Side-chain changes in a minibinder against a fungal kinase regulatory subunit

The target was the cyclin-dependent kinases regulatory subunit of Rhizopus microsporus: MERVQKQKDVLDYEDKITYSSRYFDDIYEYRHVILPLEIARWLPHHGLMTEEECRALGVSQSVGWQHYMVHAPEPHILLFRRERDFLKKYPELAEKMKEEQEAKKREKEEELIKPRERDESMTTLSESSNAKPDAFVPEKP

The starting binder had 82 residues: MSPEEFEEIVKRIQKGKASKEDKEKFRKEIIEKFNDKEGEDLKKSLKEVKLEDTGHFIFLAQKFVEYLKKNGKLEKFIKKEQ

Predicted structure:
Amino acid sequence: MERVQKQKDVLDYEDKITYSSRYFDDIYEYRHVILPLEIARWLPHHGLMTEEECRALGVSQSVGWQHYMVHAPEPHILLFRRERDFLKKYPELAEKMKEEQEAKKREKEEELIKPRERDESMTTLSESSNAKPDAFVPEKP
Amino acid sequence: MSPEEFEEIVKRIQKGKASKEDKEKFRKEIIEKFNDKEGEDLKKSLKEVKLEDTGHFIFLAQKFVEYLKKNGKLEKFIKKEQ
Repeated sequence: MERVQKQKDVLDYEDKITYSSRYFDDIYEYRHVILPLEIARWLPHHGLMTEEECRALGVSQSVGWQHYMVHAPEPHILLFRRERDFLKKYPELAEKMKEEQEAKKREKEEELIKPRERDESMTTLSESSNAKPDAFVPEKP
Repeated sequence: MSPEEFEEIVKRIQKGKASKEDKEKFRKEIIEKFNDKEGEDLKKSLKEVKLEDTGHFIFLAQKFVEYLKKNGKLEKFIKKEQ
């Protein structure tokens, strides 16, 4: 129930996520992302999220952004940084990370589409004791 | 400080080009003129942020400017008092 509600909230409200322009110092580029309340209720109570966890909440941005700080008065505003010019400095790494994220997304979508494999596995464990419906093997008199 | 100077400091902060002195002037101006209870947590954050934490400082500065605009109080920092 709770997992289904989280997925629904993300799908319904991910278009309401606000993305700031980037800002810089000599070392890092920064941005912040503002989550609507309907998504923000699913934030962890304490701490920083991995890139994958941020994407699970509907955050859509290029690879390499690190959730580096919690602004305690408004934890729904996610503060991100990565090395300045990351995509330019590490284009091969960025492409590998992008491919990995797309592969994980595809794998999760397949899991949602094919729940029968899990049910068949459970059914097979339960049903293998009934291995022969005798109806098909016609008895020789 | 003059409204023109305040605007220029804000621009430099947002571009990551503000000096330590610029950041201190911005913080002082906000602390002296901002007394709204609704924004007290944001003011406290601005008092406590390390000036070398550039990303956090820029974020807070932007939040203050947005708050002032939304509440119609930006005029205190841009126009002269009457």

The target site comprised strand residues Y30, H32, I77 and L79 and loop residues Y23 to D26, Y68 to H71, P73 and E74. The binder met it with its fourth helix. Binder T54 lay against target D25, H56 against M69, and I58 against Y23, while F59 rested on H32, H71, I77 and L79, and K63 formed a salt bridge with E74.

Every structure and outcome here was computed, and none was measured. Each trial was made from, and compared with, the best design so far, called the parent sequence.

Trial 1 changed G to N at binder position 16 and F to Y at position 59. Predicted binding was reduced. In a binder loop, N16 packed on target F24 and D25 and hydrogen-bonded to the F24 backbone, which glycine had only brushed. Y59 kept the phenylalanine's partners and added a hydrogen bond to target E74. These added contacts did not explain the decline.

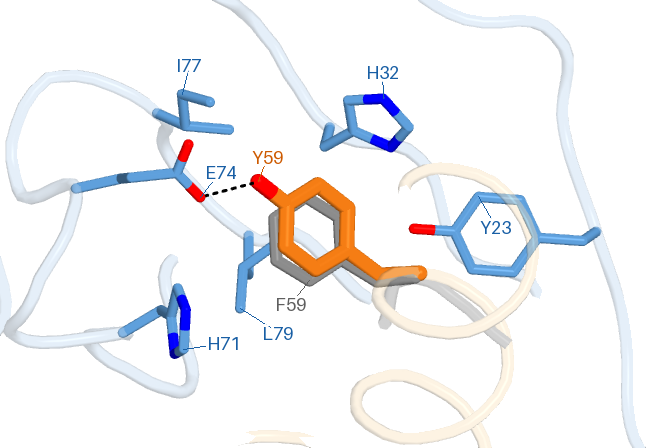
F to Y at position 59 near target H32, H71, E74, I77 and L79, with the old side chain gray, the new one orange and target residues blue. Here and below, any dashes link polar atoms that lie close in one sampled model; some don't hold up in repeat predictions, and the text doesn't count them.

Trial 2, I to K at position 58, was strongly disfavored by the calculation. Isoleucine had packed on the ring of target Y23, and with lysine the model found no reliable placement for the binder. Putting a charge into a nonpolar contact was probably costly.

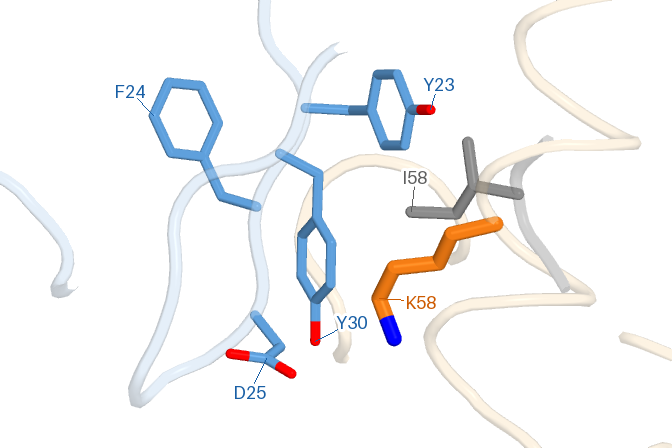
I to K at position 58, with target Y23, F24, D25 and Y30.

Trial 3 changed G to D at position 55, and the design ranked far lower. This fourth-helix glycine had grazed target Y23, Y30 and Y68, and the variant had no dependable bound structure. A carboxylate among those rings would likely be both crowded and cut off from water.

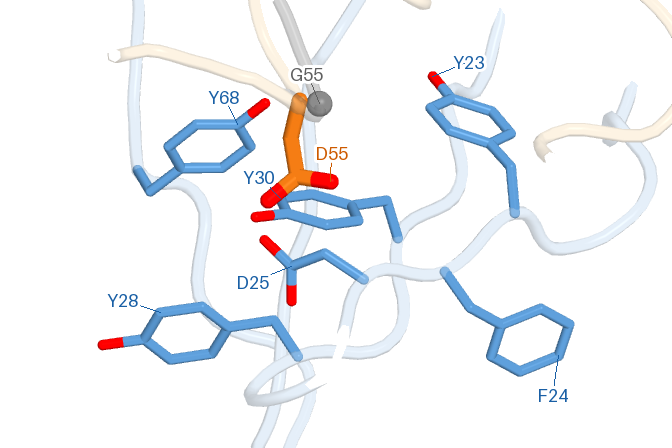
G to D at position 55, laid onto the parent's pose, with target Y23, Y30 and Y68.

In trial 4, K to D at position 63 left predicted binding about unchanged. The salt bridge with target E74 gave way to two neighboring negative charges. Tolerance of this reversal suggested that the bridge contributed little, as is common where water screens charges.

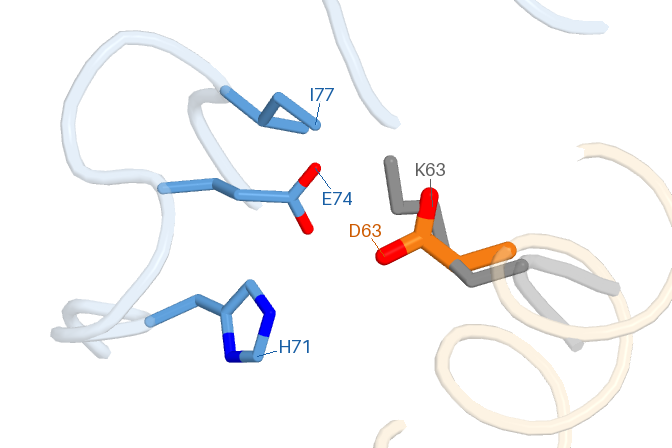
K to D at position 63, with target H71, E74 and I77.

Trial 5 changed I to E at position 58. By the model, the variant was much less likely to bind. The binder, which had leaned on target Y23 through isoleucine, could no longer be placed with confidence. Both signs of charge had now fared badly here, pointing to a need for nonpolar packing.

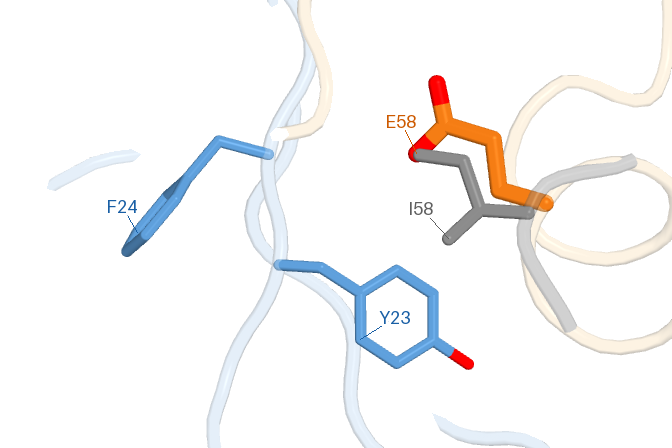
I to E at position 58, with target Y23 and F24.

Trial 6 changed L to Q at position 42, and the predicted effect was positive. Neither residue, in the binder's third helix, made steady contact with the target, so the interface offered no explanation. This design became the parent sequence.

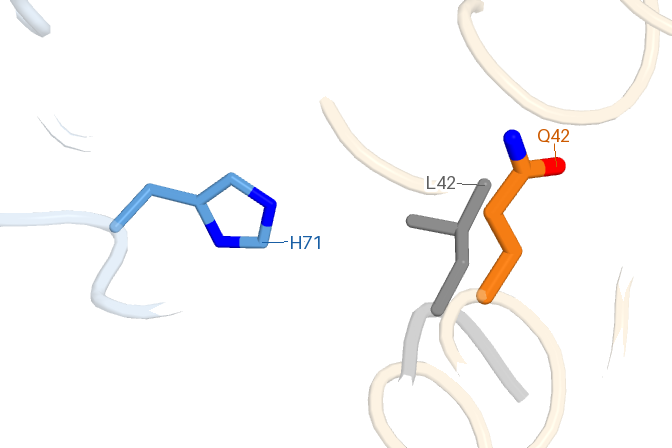
L to Q at position 42, with target H71.

Trial 7 combined N to Y at position 35 with H to Y at position 56, and it ranked far lower. Binder N35, in a loop, had made no lasting target contact, while H56 had packed on target M69. The variant's pose was too uncertain to interpret, and neither change could be singled out.

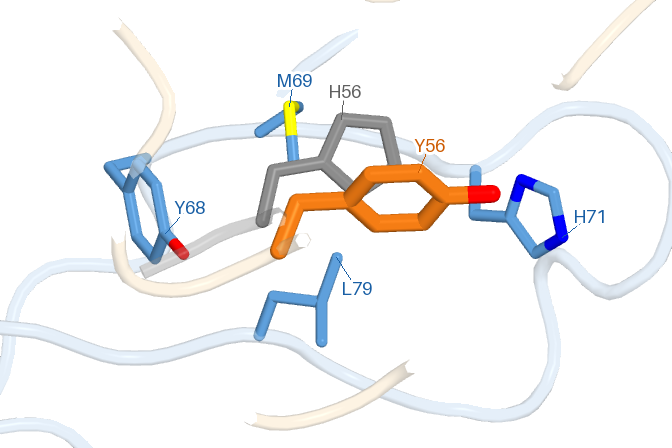
H to Y at position 56, with target Y68, M69, H71 and L79.

Trial 8 made two changes, D to E at position 53 and L to A at position 60. The predicted effect was roughly neutral. The longer E53, in a binder loop, packed on target M69, which aspartate had only skimmed. A60 lost the leucine's light touch on target H71, and binder K63 gained packing on I77. Either these shifts mattered little or they offset each other, and the parent sequence was kept.

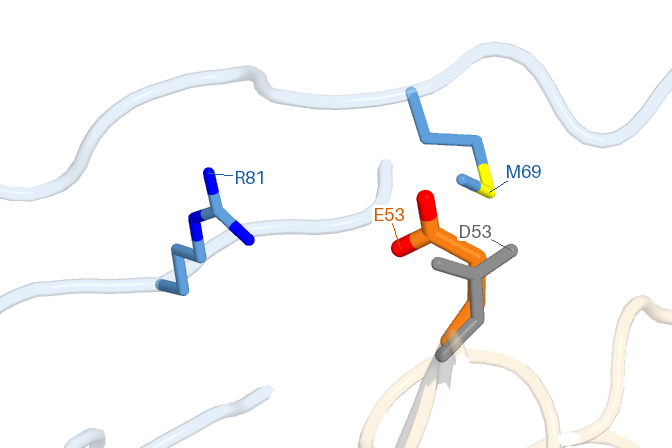
D to E at position 53, with target M69 and R81.

With T to I at position 54 and Q to H at position 62, trial 9 sharply reduced predicted binding. In the parent sequence, T54 lay against target D25 and Q62 against Y23. No trustworthy complex emerged for the variant. Isoleucine may have been a poor neighbor for the charged D25, but the histidine could equally have been responsible.

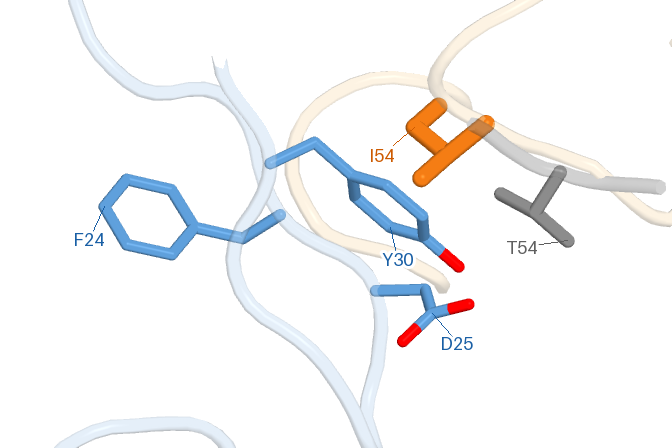
T to I at position 54, laid onto the parent's pose, with target F24, D25 and Y30.

Trial 10 changed G to Y at position 16 and I to H at position 58. The calculation heavily disfavored the pair. Y16 packed on target Y23, whereas glycine had lightly touched F24 and D25. H58 still met Y23, but the binder shifted on the target. The added bulk or the greater polarity at position 58 may have unsettled the fit.

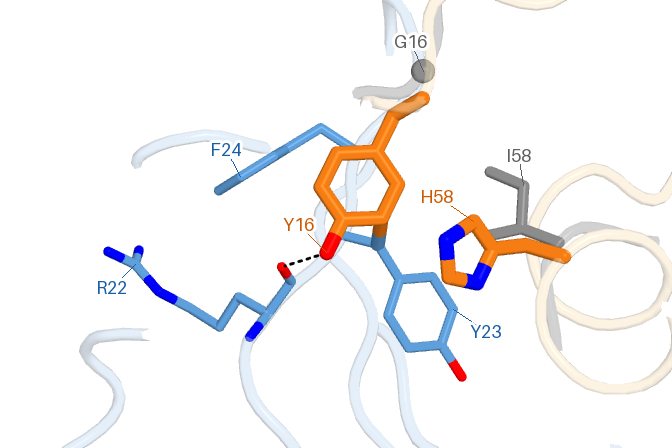
G to Y at position 16 and I to H at position 58, with target R22, Y23 and F24.

Trial 11 paired K to G at position 15 with G to H at position 55, and the predicted effect was strongly negative. Position 15, in the first helix, touched target F24 only faintly before and after. H55 packed on target Y30 and Y68, where glycine had hardly reached. Binder Q14 gained a backbone hydrogen bond with F24, I58 reached Y30 and E66 reached S20, but T54 left D25. Together with trial 3, this suggested that a side chain at position 55 disturbed the seating of the helix, although G15 may also have weakened the first helix.

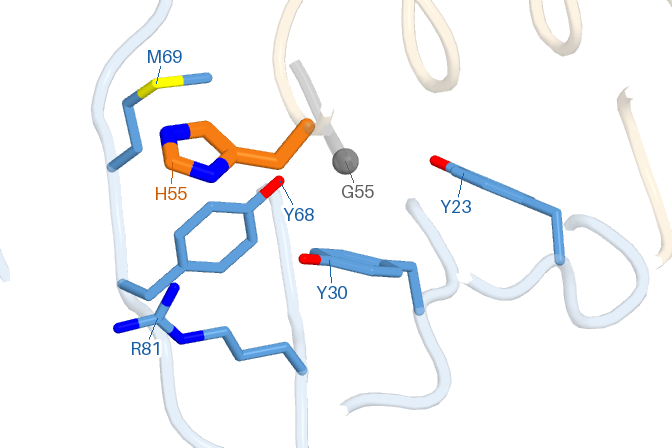
G to H at position 55, with target Y23, Y30, Y68, M69 and R81.

Trial 12 changed Q to F at position 42 and H to Y at position 56. This design was more likely to bind, by the model. Position 42 still had no steady target contact. Where histidine had packed on target M69, Y56 packed on M69, H71 and L79, hydrogen-bonded to H71, and made a backbone hydrogen bond with Y68. Elsewhere, binder K17 formed a salt bridge with target D26, D41 packed on P73, and the G55 backbone hydrogen-bonded to Y30.

The larger ring, with its polar tip, plausibly suited this partly nonpolar patch. Yet Y56 had also been present in trial 7, so either Y35 had been harmful there or the tyrosine's benefit depended on F42. Both changes were carried into the new parent sequence.

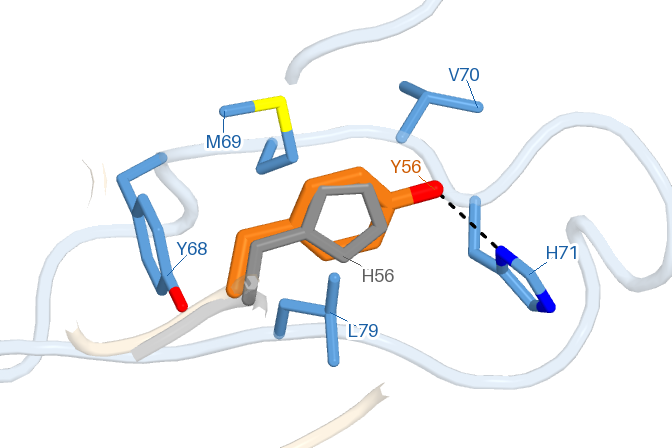
H to Y at position 56, with target Y68, M69, V70, H71 and L79.

Trial 13, Y to T at position 56 with F to Y at position 59, ranked far below the parent sequence. T56 hydrogen-bonded to target Y68 but lacked the tyrosine's contacts with M69, H71 and L79. Y59 again bonded to E74 and kept H32 and I77, while losing H71 and L79. Binder S45 gained a hydrogen bond to H71, and the D41 and G55 contacts with P73 and Y30 disappeared. The new hydrogen bonds apparently could not replace the lost packing.

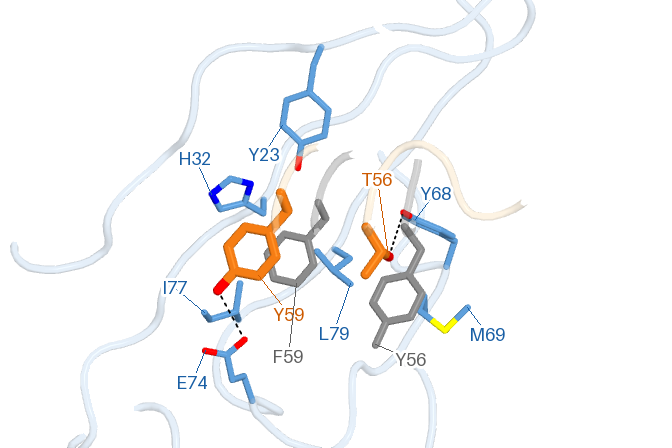
Y to T at position 56 and F to Y at position 59, with target H32, Y68, M69, E74, I77 and L79.

Trial 14 changed F to V at position 59 and Q to Y at position 62. Predicted binding fell steeply, and the model gave no credible pose. Valine was probably too small to cover target H32, H71, I77 and L79 as phenylalanine had, though tyrosine might also have crowded target Y23, where Q62 had rested.

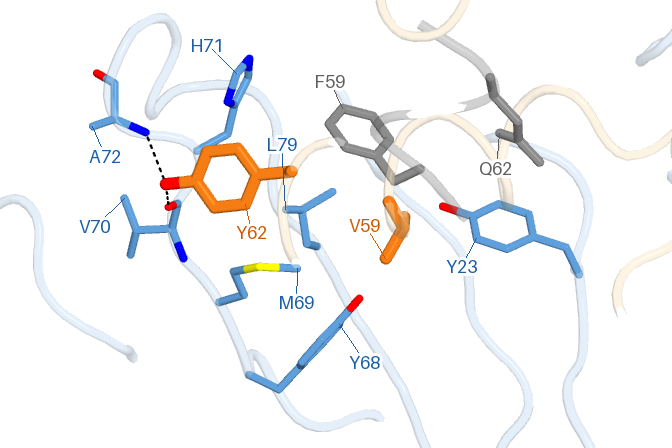
F to V at position 59 and Q to Y at position 62, with target Y23, H71 and L79.

Trial 15 changed I to L at position 58 and Q to E at position 62, and the calculation strongly disfavored it. Both new residues kept contact with target Y23. L58 also reached F24, D25 and Y30, E62 reached H32, and binder F59 now touched Y23. However, the contacts of binder K17, D41 and G55 with target D26, P73 and Y30 were lost. Leucine's different branching or the new charge may have moved the binder out of its earlier fit.

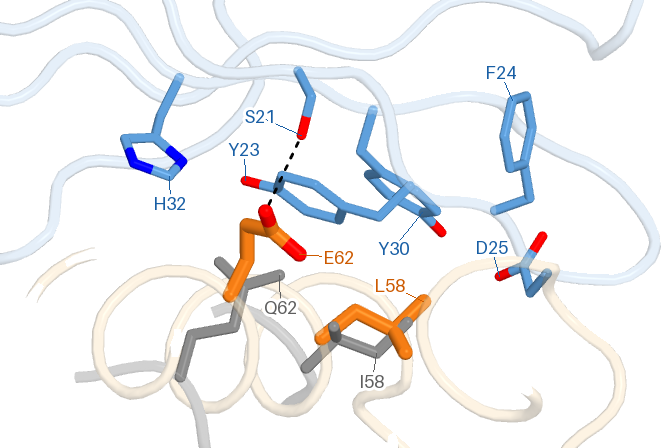
I to L at position 58 and Q to E at position 62, with target Y23, F24, D25, Y30 and H32.

In trial 16, Q to L at position 62 made the design less likely to bind, by the model. Leucine packed on target Y23 as glutamine had, so the contacts left the decline unexplained. The neutral, polar amide may simply have suited this position better.

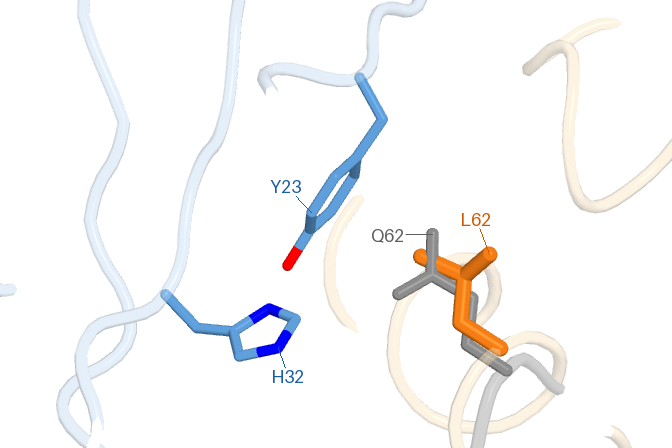
Q to L at position 62, with target Y23 and H32.

The best design came from trial 12 and carried L to F at position 42 and H to Y at position 56. It ranked far higher than the start, with a confidently predicted interface. Its sequence was: MSPEEFEEIVKRIQKGKASKEDKEKFRKEIIEKFNDKEGEDFKKSLKEVKLEDTGYFIFLAQKFVEYLKKNGKLEKFIKKEQ

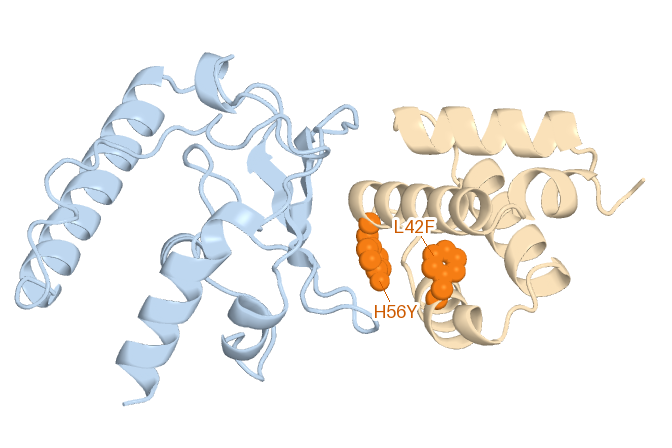
The final complex, with the target pale blue, the binder pale orange and side chains that differ from the start as orange spheres.

The predictions favored an interface carried by uncharged residues of the binder's fourth helix. These were glycine at position 55, close to target Y30; tyrosine at 56, against M69, H71 and L79; isoleucine at 58, against Y23; and phenylalanine at 59, over H32, H71, I77 and L79. Glutamine at 62 outranked every alternative tried, and threonine remained at 54 beside target D25. The evidence for positions 54, 56 and 59 came only from paired changes, and the best design also had F42, whose role was unexplained.

The calculation tolerated charge reversal at position 63, but disfavored charge at 58, aspartate at 55 and leucine at 62. Designs with histidine at 55, smaller residues at 56 or 59, or tyrosine at 59 also ranked lower. Overall, the predictions favored close aromatic and nonpolar packing over extra contacts that came at its expense.